Target, a HicB-like antitoxin domain-containing protein from Pseudomonadota: MRYPVLIEAGDERTAWGVVVPDLPGCFSAADTLEDALSAAEEAALAWIDAALDDGRSIPTPSAPQKIAAEASKDIRWILAYICIDPALLDDTIERVNISLPRRILARLDAQARAAGESRSSYIAHLAALG

Starting design, a 63-residue minibinder: PKRIEFPKYNNYLELPDDVPEEVIEELKKMTEEFLEENKDIEGTYVFVFTYKGYKFMLKGYPN

The predicted pose of the binder on its target:
Amino acid sequence: MRYPVLIEAGDERTAWGVVVPDLPGCFSAADTLEDALSAAEEAALAWIDAALDDGRSIPTPSAPQKIAAEASKDIRWILAYICIDPALLDDTIERVNISLPRRILARLDAQARAAGESRSSYIAHLAALG
Amino acid sequence: PKRIEFPKYNNYLELPDDVPEEVIEELKKMTEEFLEENKDIEGTYVFVFTYKGYKFMLKGYPN
């Protein structure tokens, strides 16, 4: 799944900036274009996680023509895309069976208890942190 | 990872554990200026950026 983005090119004093118009409040900045795009993908995933945790739906990508029209308001905007794995937008529950060494499971459960979470909640928490 | 809270703005900054204190102090000032200039943003926002070779994530719910 691809979201259109608007990029502002950096110079010796300013970073490359990226906004994701379909995800209001999703931004990134970095010293290079490649890093700024990578950071925009990370920002989009974190934005999506927060929205799903709040029970909100995730905006679908706009047509590029709509975003290009917005970009034409400032000649400095460069139109590009970021990629999001569609599986990362699916908040439905799936039951899974896992096999772990007992010593590792004991450590996992101790960590979950220390965090005040169930085993499943703690596992989800760790995966969301990256 | 560490967090730096900005309670006036209901925001926090996530950062790696190995960021020098000098860089942390610079970021606090820069982040407060950014948040004050952008206090009219509604809803959840996420800003991922790099500074001096470190990656940071600013998250929050501005007023």

The binder's third strand pairs with the target's backbone at Gly25, Phe27 and Ala29. Beside this pairing, a target helix presents small alanines (Ala39, Ala43, Ala46, Ala50), bulky Trp47 and acidic Glu42 and Asp54, with Arg56 in the loop beyond.

All structures and outcomes here are computed predictions, judged at the interface, rather than measurements. Each round makes a replacement in the reference, the best design so far.

## Round 1: T44P

Q: Does the T44P variant still hold onto the target as well as before?

A: Yes, and it is predicted to hold even better. The binder's loop residue Thr44 hydrogen-bonds to target Arg56. Proline instead rests against target Trp47, Ala50 and Ala51, with a backbone hydrogen bond to Trp47. Its rigid, nonpolar ring probably suits this hydrophobic patch. Binder Ile41 and Val48 also gain contacts, and T44P is kept.

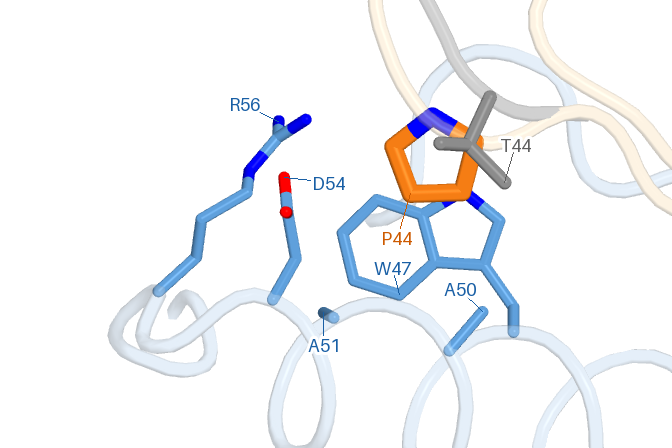
T44P near target Trp47, Ala50, Ala51 and Arg56, with the old side chain gray, the new one orange and target residues blue. Throughout, dashed lines are the polar contacts of just the one model drawn; some don't hold up in repeat predictions, and the text doesn't count them.

## Round 2: T50R

Q: Does T50R leave binding better or worse than the reference?

A: Worse, by prediction. Arginine keeps threonine's backbone bond to target Ala29, and adds contact with Asp35 and a salt bridge to Glu42. However, binder Ile41 loses target Gly25, and binder Pro44 loses target Trp47. The new bridge may add little because binder Lys55 already pairs with Glu42.

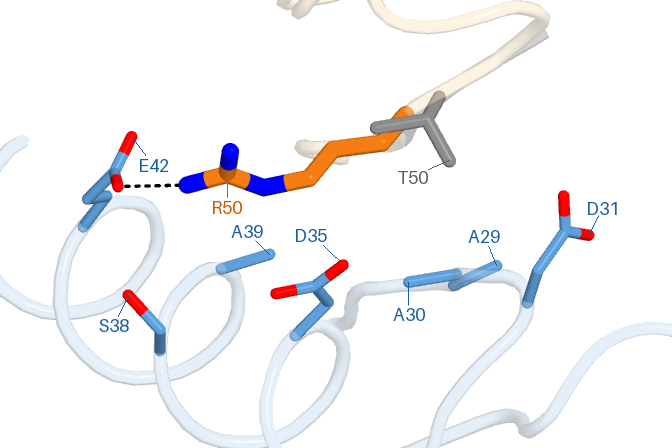
T50R with target Ala29, Asp35 and Glu42.

## Round 3: V48T

Q: Would the V48T variant outcompete the reference for the target?

A: No, it is predicted to lose by a wide margin. Binder Val48 bonds to the target backbone at Phe27 and Ala29 while nestling against Ala39, Glu42 and Ala43. Threonine is similar in shape, but probably puts a hydroxyl where burial is costly. The variant cannot be placed reliably on the target, so its contacts are unknown.

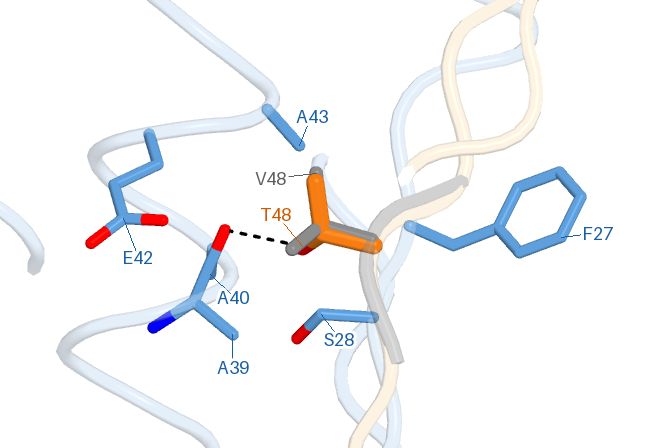
V48T with target Phe27, Ala39, Glu42 and Ala43.

## Round 4: F34W

Q: In your opinion, does F34W push affinity up or down?

A: Neither direction, the prediction suggests. Phe34, on the binder's helix, only grazes target Phe27, and the larger tryptophan finds no lasting contact. The Ile41 and Pro44 contacts lost in round 2 vanish here too, so their loss alone need not be harmful.

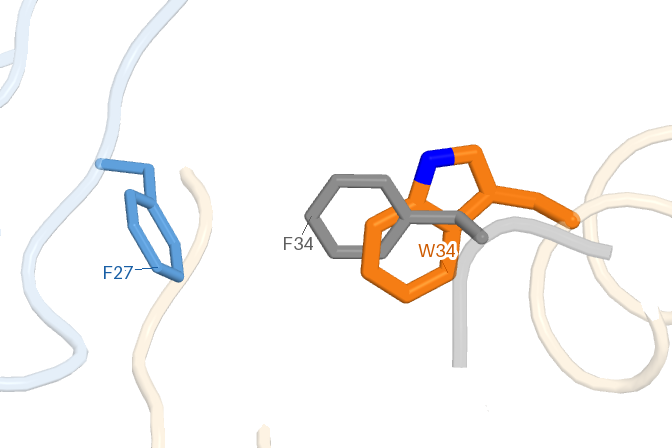
F34W beside target Phe27.

## Round 5: P1M

Q: Does P1M compromise binding?

A: No, predicted binding is intact. Neither proline nor methionine engages the target from the binder's N-terminus. Binder Ile41 slips off target Gly25 at no evident cost.

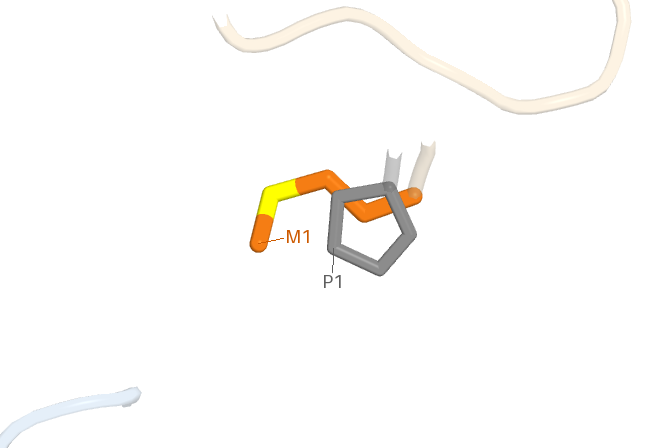
P1M, with no target residue close enough to show.

## Round 6: F47L

Q: Is F47L expected to be affinity-enhancing or affinity-reducing?

A: Expected to be reducing. Binder Phe47 lies across target Phe27, Ser28 and Ala29, whereas leucine no longer reaches Ala29. Leucine's particular shape may fit this strand poorly, though the missing contact is not necessarily the cause.

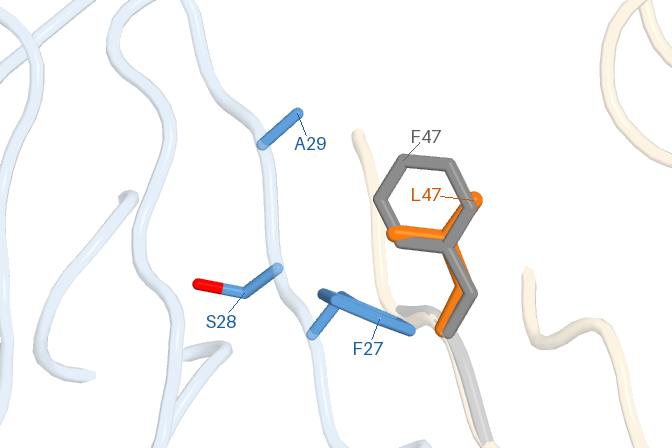
F47L with target Phe27, Ser28 and Ala29.

## Round 7: K55I

Q: Does the K55I variant hold onto the target as well as before?

A: No, it is modelled as holding less well. Lys55, on the binder's fourth strand, forms a salt bridge with target Glu42. Uncharged isoleucine merely brushes that glutamate, so the lost charge pairing is the likely cost.

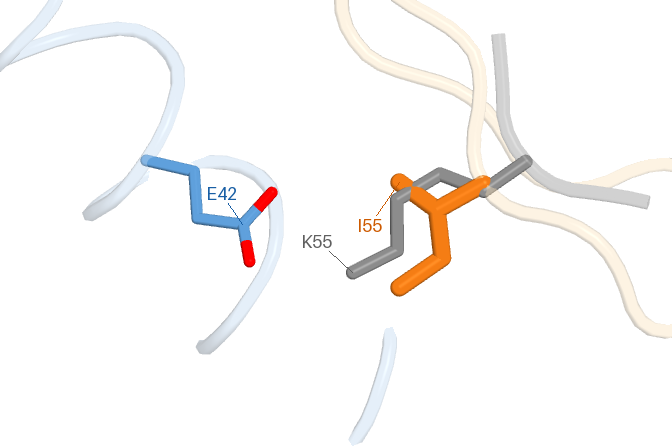
K55I beside target Glu42.

## Round 8: Y61M

Q: Does Y61M leave binding better or worse than the reference?

A: Better, as computed. The binder's loop residue Tyr61 hydrogen-bonds to the backbone of target Ala50, while methionine lies against target Asp54. A flexible side chain may settle along the end of this helix more easily than a stiff ring. Y61M joins T44P in the reference.

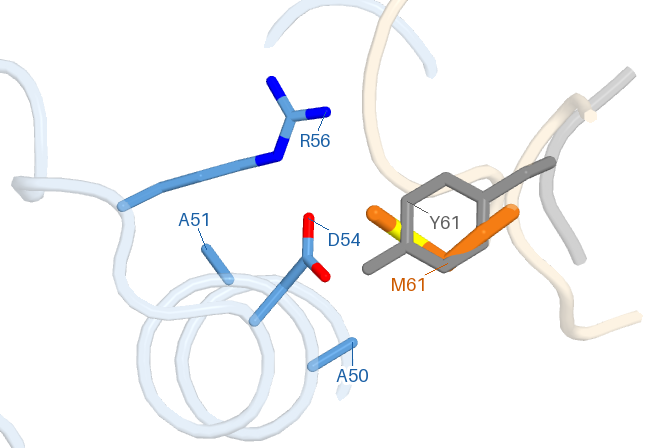
Y61M with target Ala50 and Asp54.

## Round 9: Y45L

Q: Would the Y45L variant outcompete the reference?

A: Yes, plausibly it would, and the predicted gain is large. On the binder's pairing strand, Tyr45 contacts target Gly25; leucine reaches Phe27 as well. A compact hydrophobic side chain seems to fit better here, although the added contact may not explain the whole gain. Y45L is carried forward.

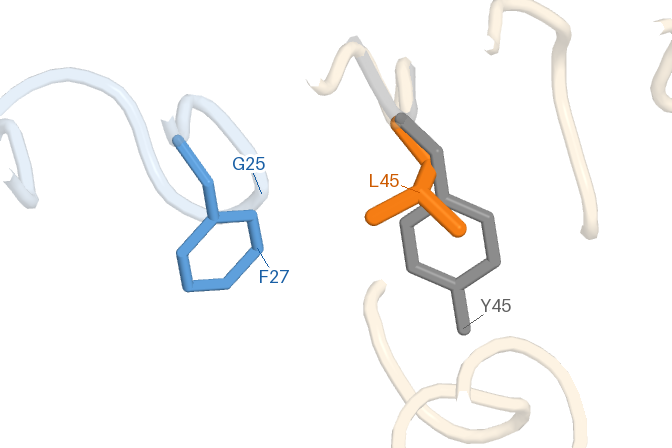
Y45L with target Gly25 and Phe27.

## Round 10: P44R

Q: Would you say P44R pushes affinity up or down?

A: Down, in the prediction. Arginine retains the backbone bond to target Trp47 but gives up proline's packing against Trp47, Ala50 and Ala51. It also brings a positive charge near target Arg56, which probably repels it. Binder Leu45 and Met61 lose contacts too.

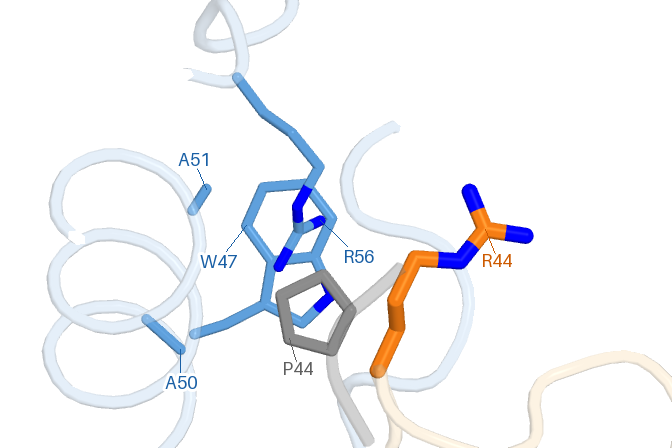
P44R with target Trp47, Ala50, Ala51 and Arg56.

## Round 11: L27V

Q: Is binding compromised by L27V?

A: No, computed binding is about the same. Leu27 sits in the binder's helix without any persistent target contact, and the shorter valine makes none either.

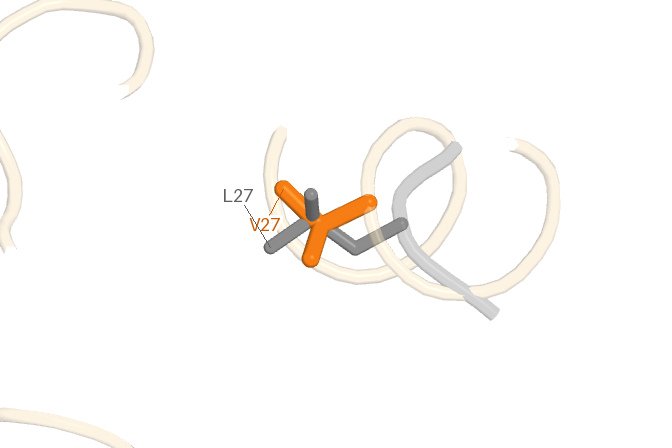
L27V, with no target residue near enough to draw.

## Round 12: P44I

Q: Is P44I expected to enhance or reduce affinity?

A: Expected to reduce it. Isoleucine covers target Trp47, Ala50 and Ala51 as proline does, but the backbone bond to Trp47 disappears, and binder Met61 leaves target Asp54. Hydrophobicity alone seems insufficient, and proline may also help by shaping the loop.

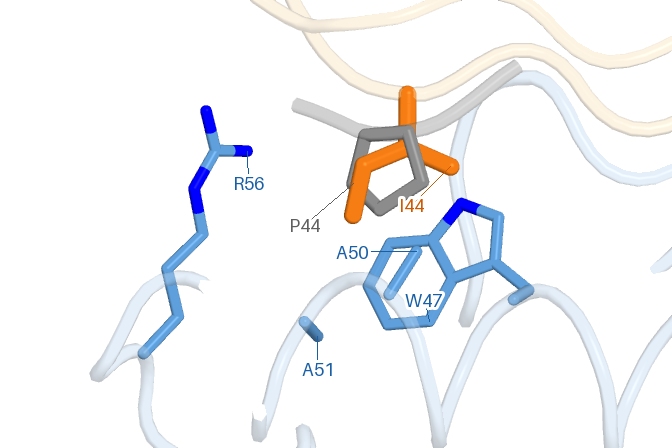
P44I with target Trp47, Ala50 and Ala51.

## Round 13: T50M

Q: Does the T50M variant still hold on as well as the reference?

A: Yes, just as well, by prediction. Methionine preserves the backbone bond to target Ala29 and adds contact with Ala30, without clear benefit. This position seems to contribute mainly through its backbone, accepting neutral methionine more readily than arginine. The binder keeps Thr50.

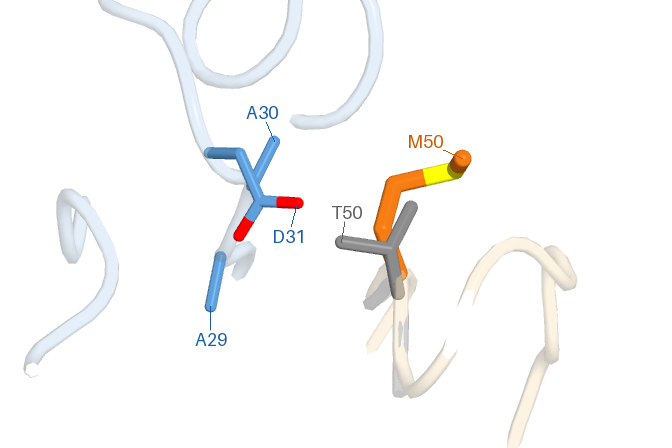
T50M with target Ala29, Ala30 and Asp31.

## Round 14: G43Y

Q: Is binding better or worse with G43Y?

A: Neither; modelled binding looks about equal. The binder's loop residue Gly43 scarcely reaches target Arg56. Tyrosine gains a backbone hydrogen bond to it and leans on target Ala50 and Asp54. Meanwhile, binder Leu45 loses target Gly25 and Phe27, and binder Met61 loses Asp54. Gains and losses may cancel, and Gly43 stays.

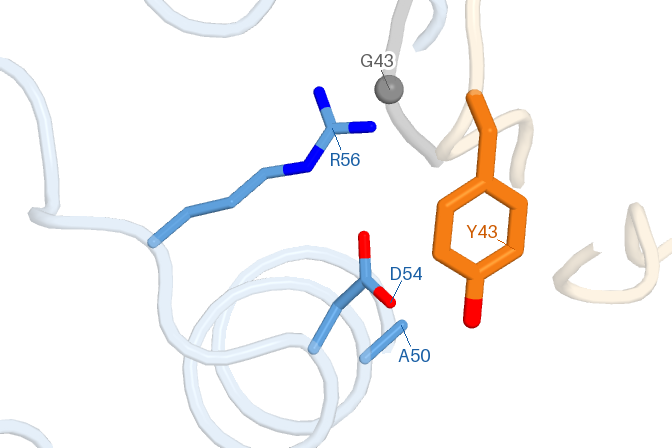
G43Y with target Ala50, Asp54 and Arg56.

## Round 15: F47V

Q: Would the F47V variant outcompete the reference?

A: Plausibly not; they are predicted to be evenly matched. Valine keeps phenylalanine's contact with target Phe27 but drops Ser28 and Ala29. The contacts do not explain why valine is tolerated when leucine, tried on an earlier reference, is not. The binder retains Phe47.

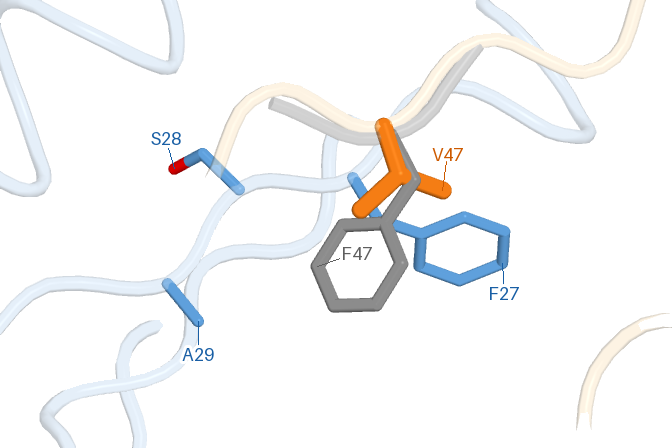
F47V with target Phe27, Ser28 and Ala29.

## Round 16: L45P

Q: Which way does L45P push affinity, up or down?

A: Down, and the predicted drop is steep. Leucine's packing against target Gly25 and Phe27 dwindles to a faint touch on Gly25, and binder Pro44 and Met61 also lose contacts. Proline lacks an amide hydrogen and restricts the backbone, so it probably distorts the pairing strand.

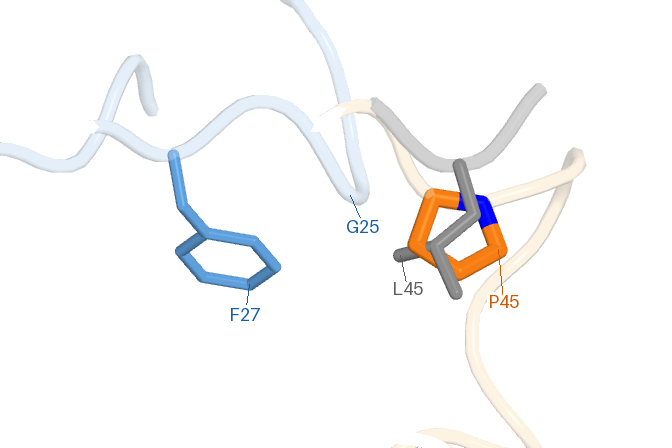
L45P with target Gly25 and Phe27.

## Round 17: G43K

Q: Does G43K compromise binding?

A: Yes, predicted binding is compromised. Where glycine only skims target Arg56, lysine makes a backbone hydrogen bond to it, but binder Ile41 loses target Gly25 and binder Met61 loses target Asp54. Unlike tyrosine, lysine adds no packing in return, which may explain the difference.

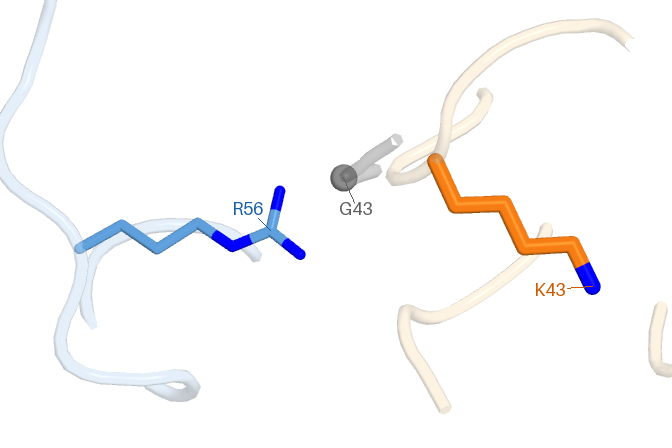
G43K beside target Arg56.

## The final design and what the target wants

The best design is T44P+Y45L+Y61M. It is predicted to bind far better than the start, with a confidently modelled interface.

Final sequence: PKRIEFPKYNNYLELPDDVPEEVIEELKKMTEEFLEENKDIEGPLVFVFTYKGYKFMLKGMPN

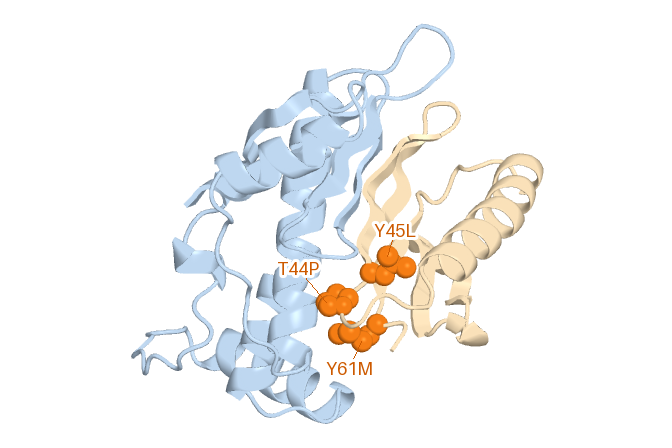
The final complex, with the target pale blue, the binder pale orange and side chains that differ from the start as orange spheres.

The predictions favor an undistorted binder strand, with Val46, Val48 and Thr50 pairing along the target backbone at Gly25, Phe27 and Ala29. The valines also place compact, nonpolar side chains against the target's alanine-rich helix. On the same binder strand, leucine is strongly preferred at 45, and phenylalanine or valine serves at 47.

Around that strand, they favor proline at binder position 44 against target Trp47, Ala50 and Ala51, a positive lysine at 55 opposite target Glu42, and a flexible methionine at 61 beside target Ala50 and Asp54. The replacements tried at binder positions 1, 27 and 34 matter little.

Above all, the predictions argue against polar threonine at binder position 48 and proline at 45. They also disfavor leucine at 47, isoleucine at 44 or 55, and long, positively charged side chains at 43, 44 or 50, even where these add a hydrogen bond or salt bridge.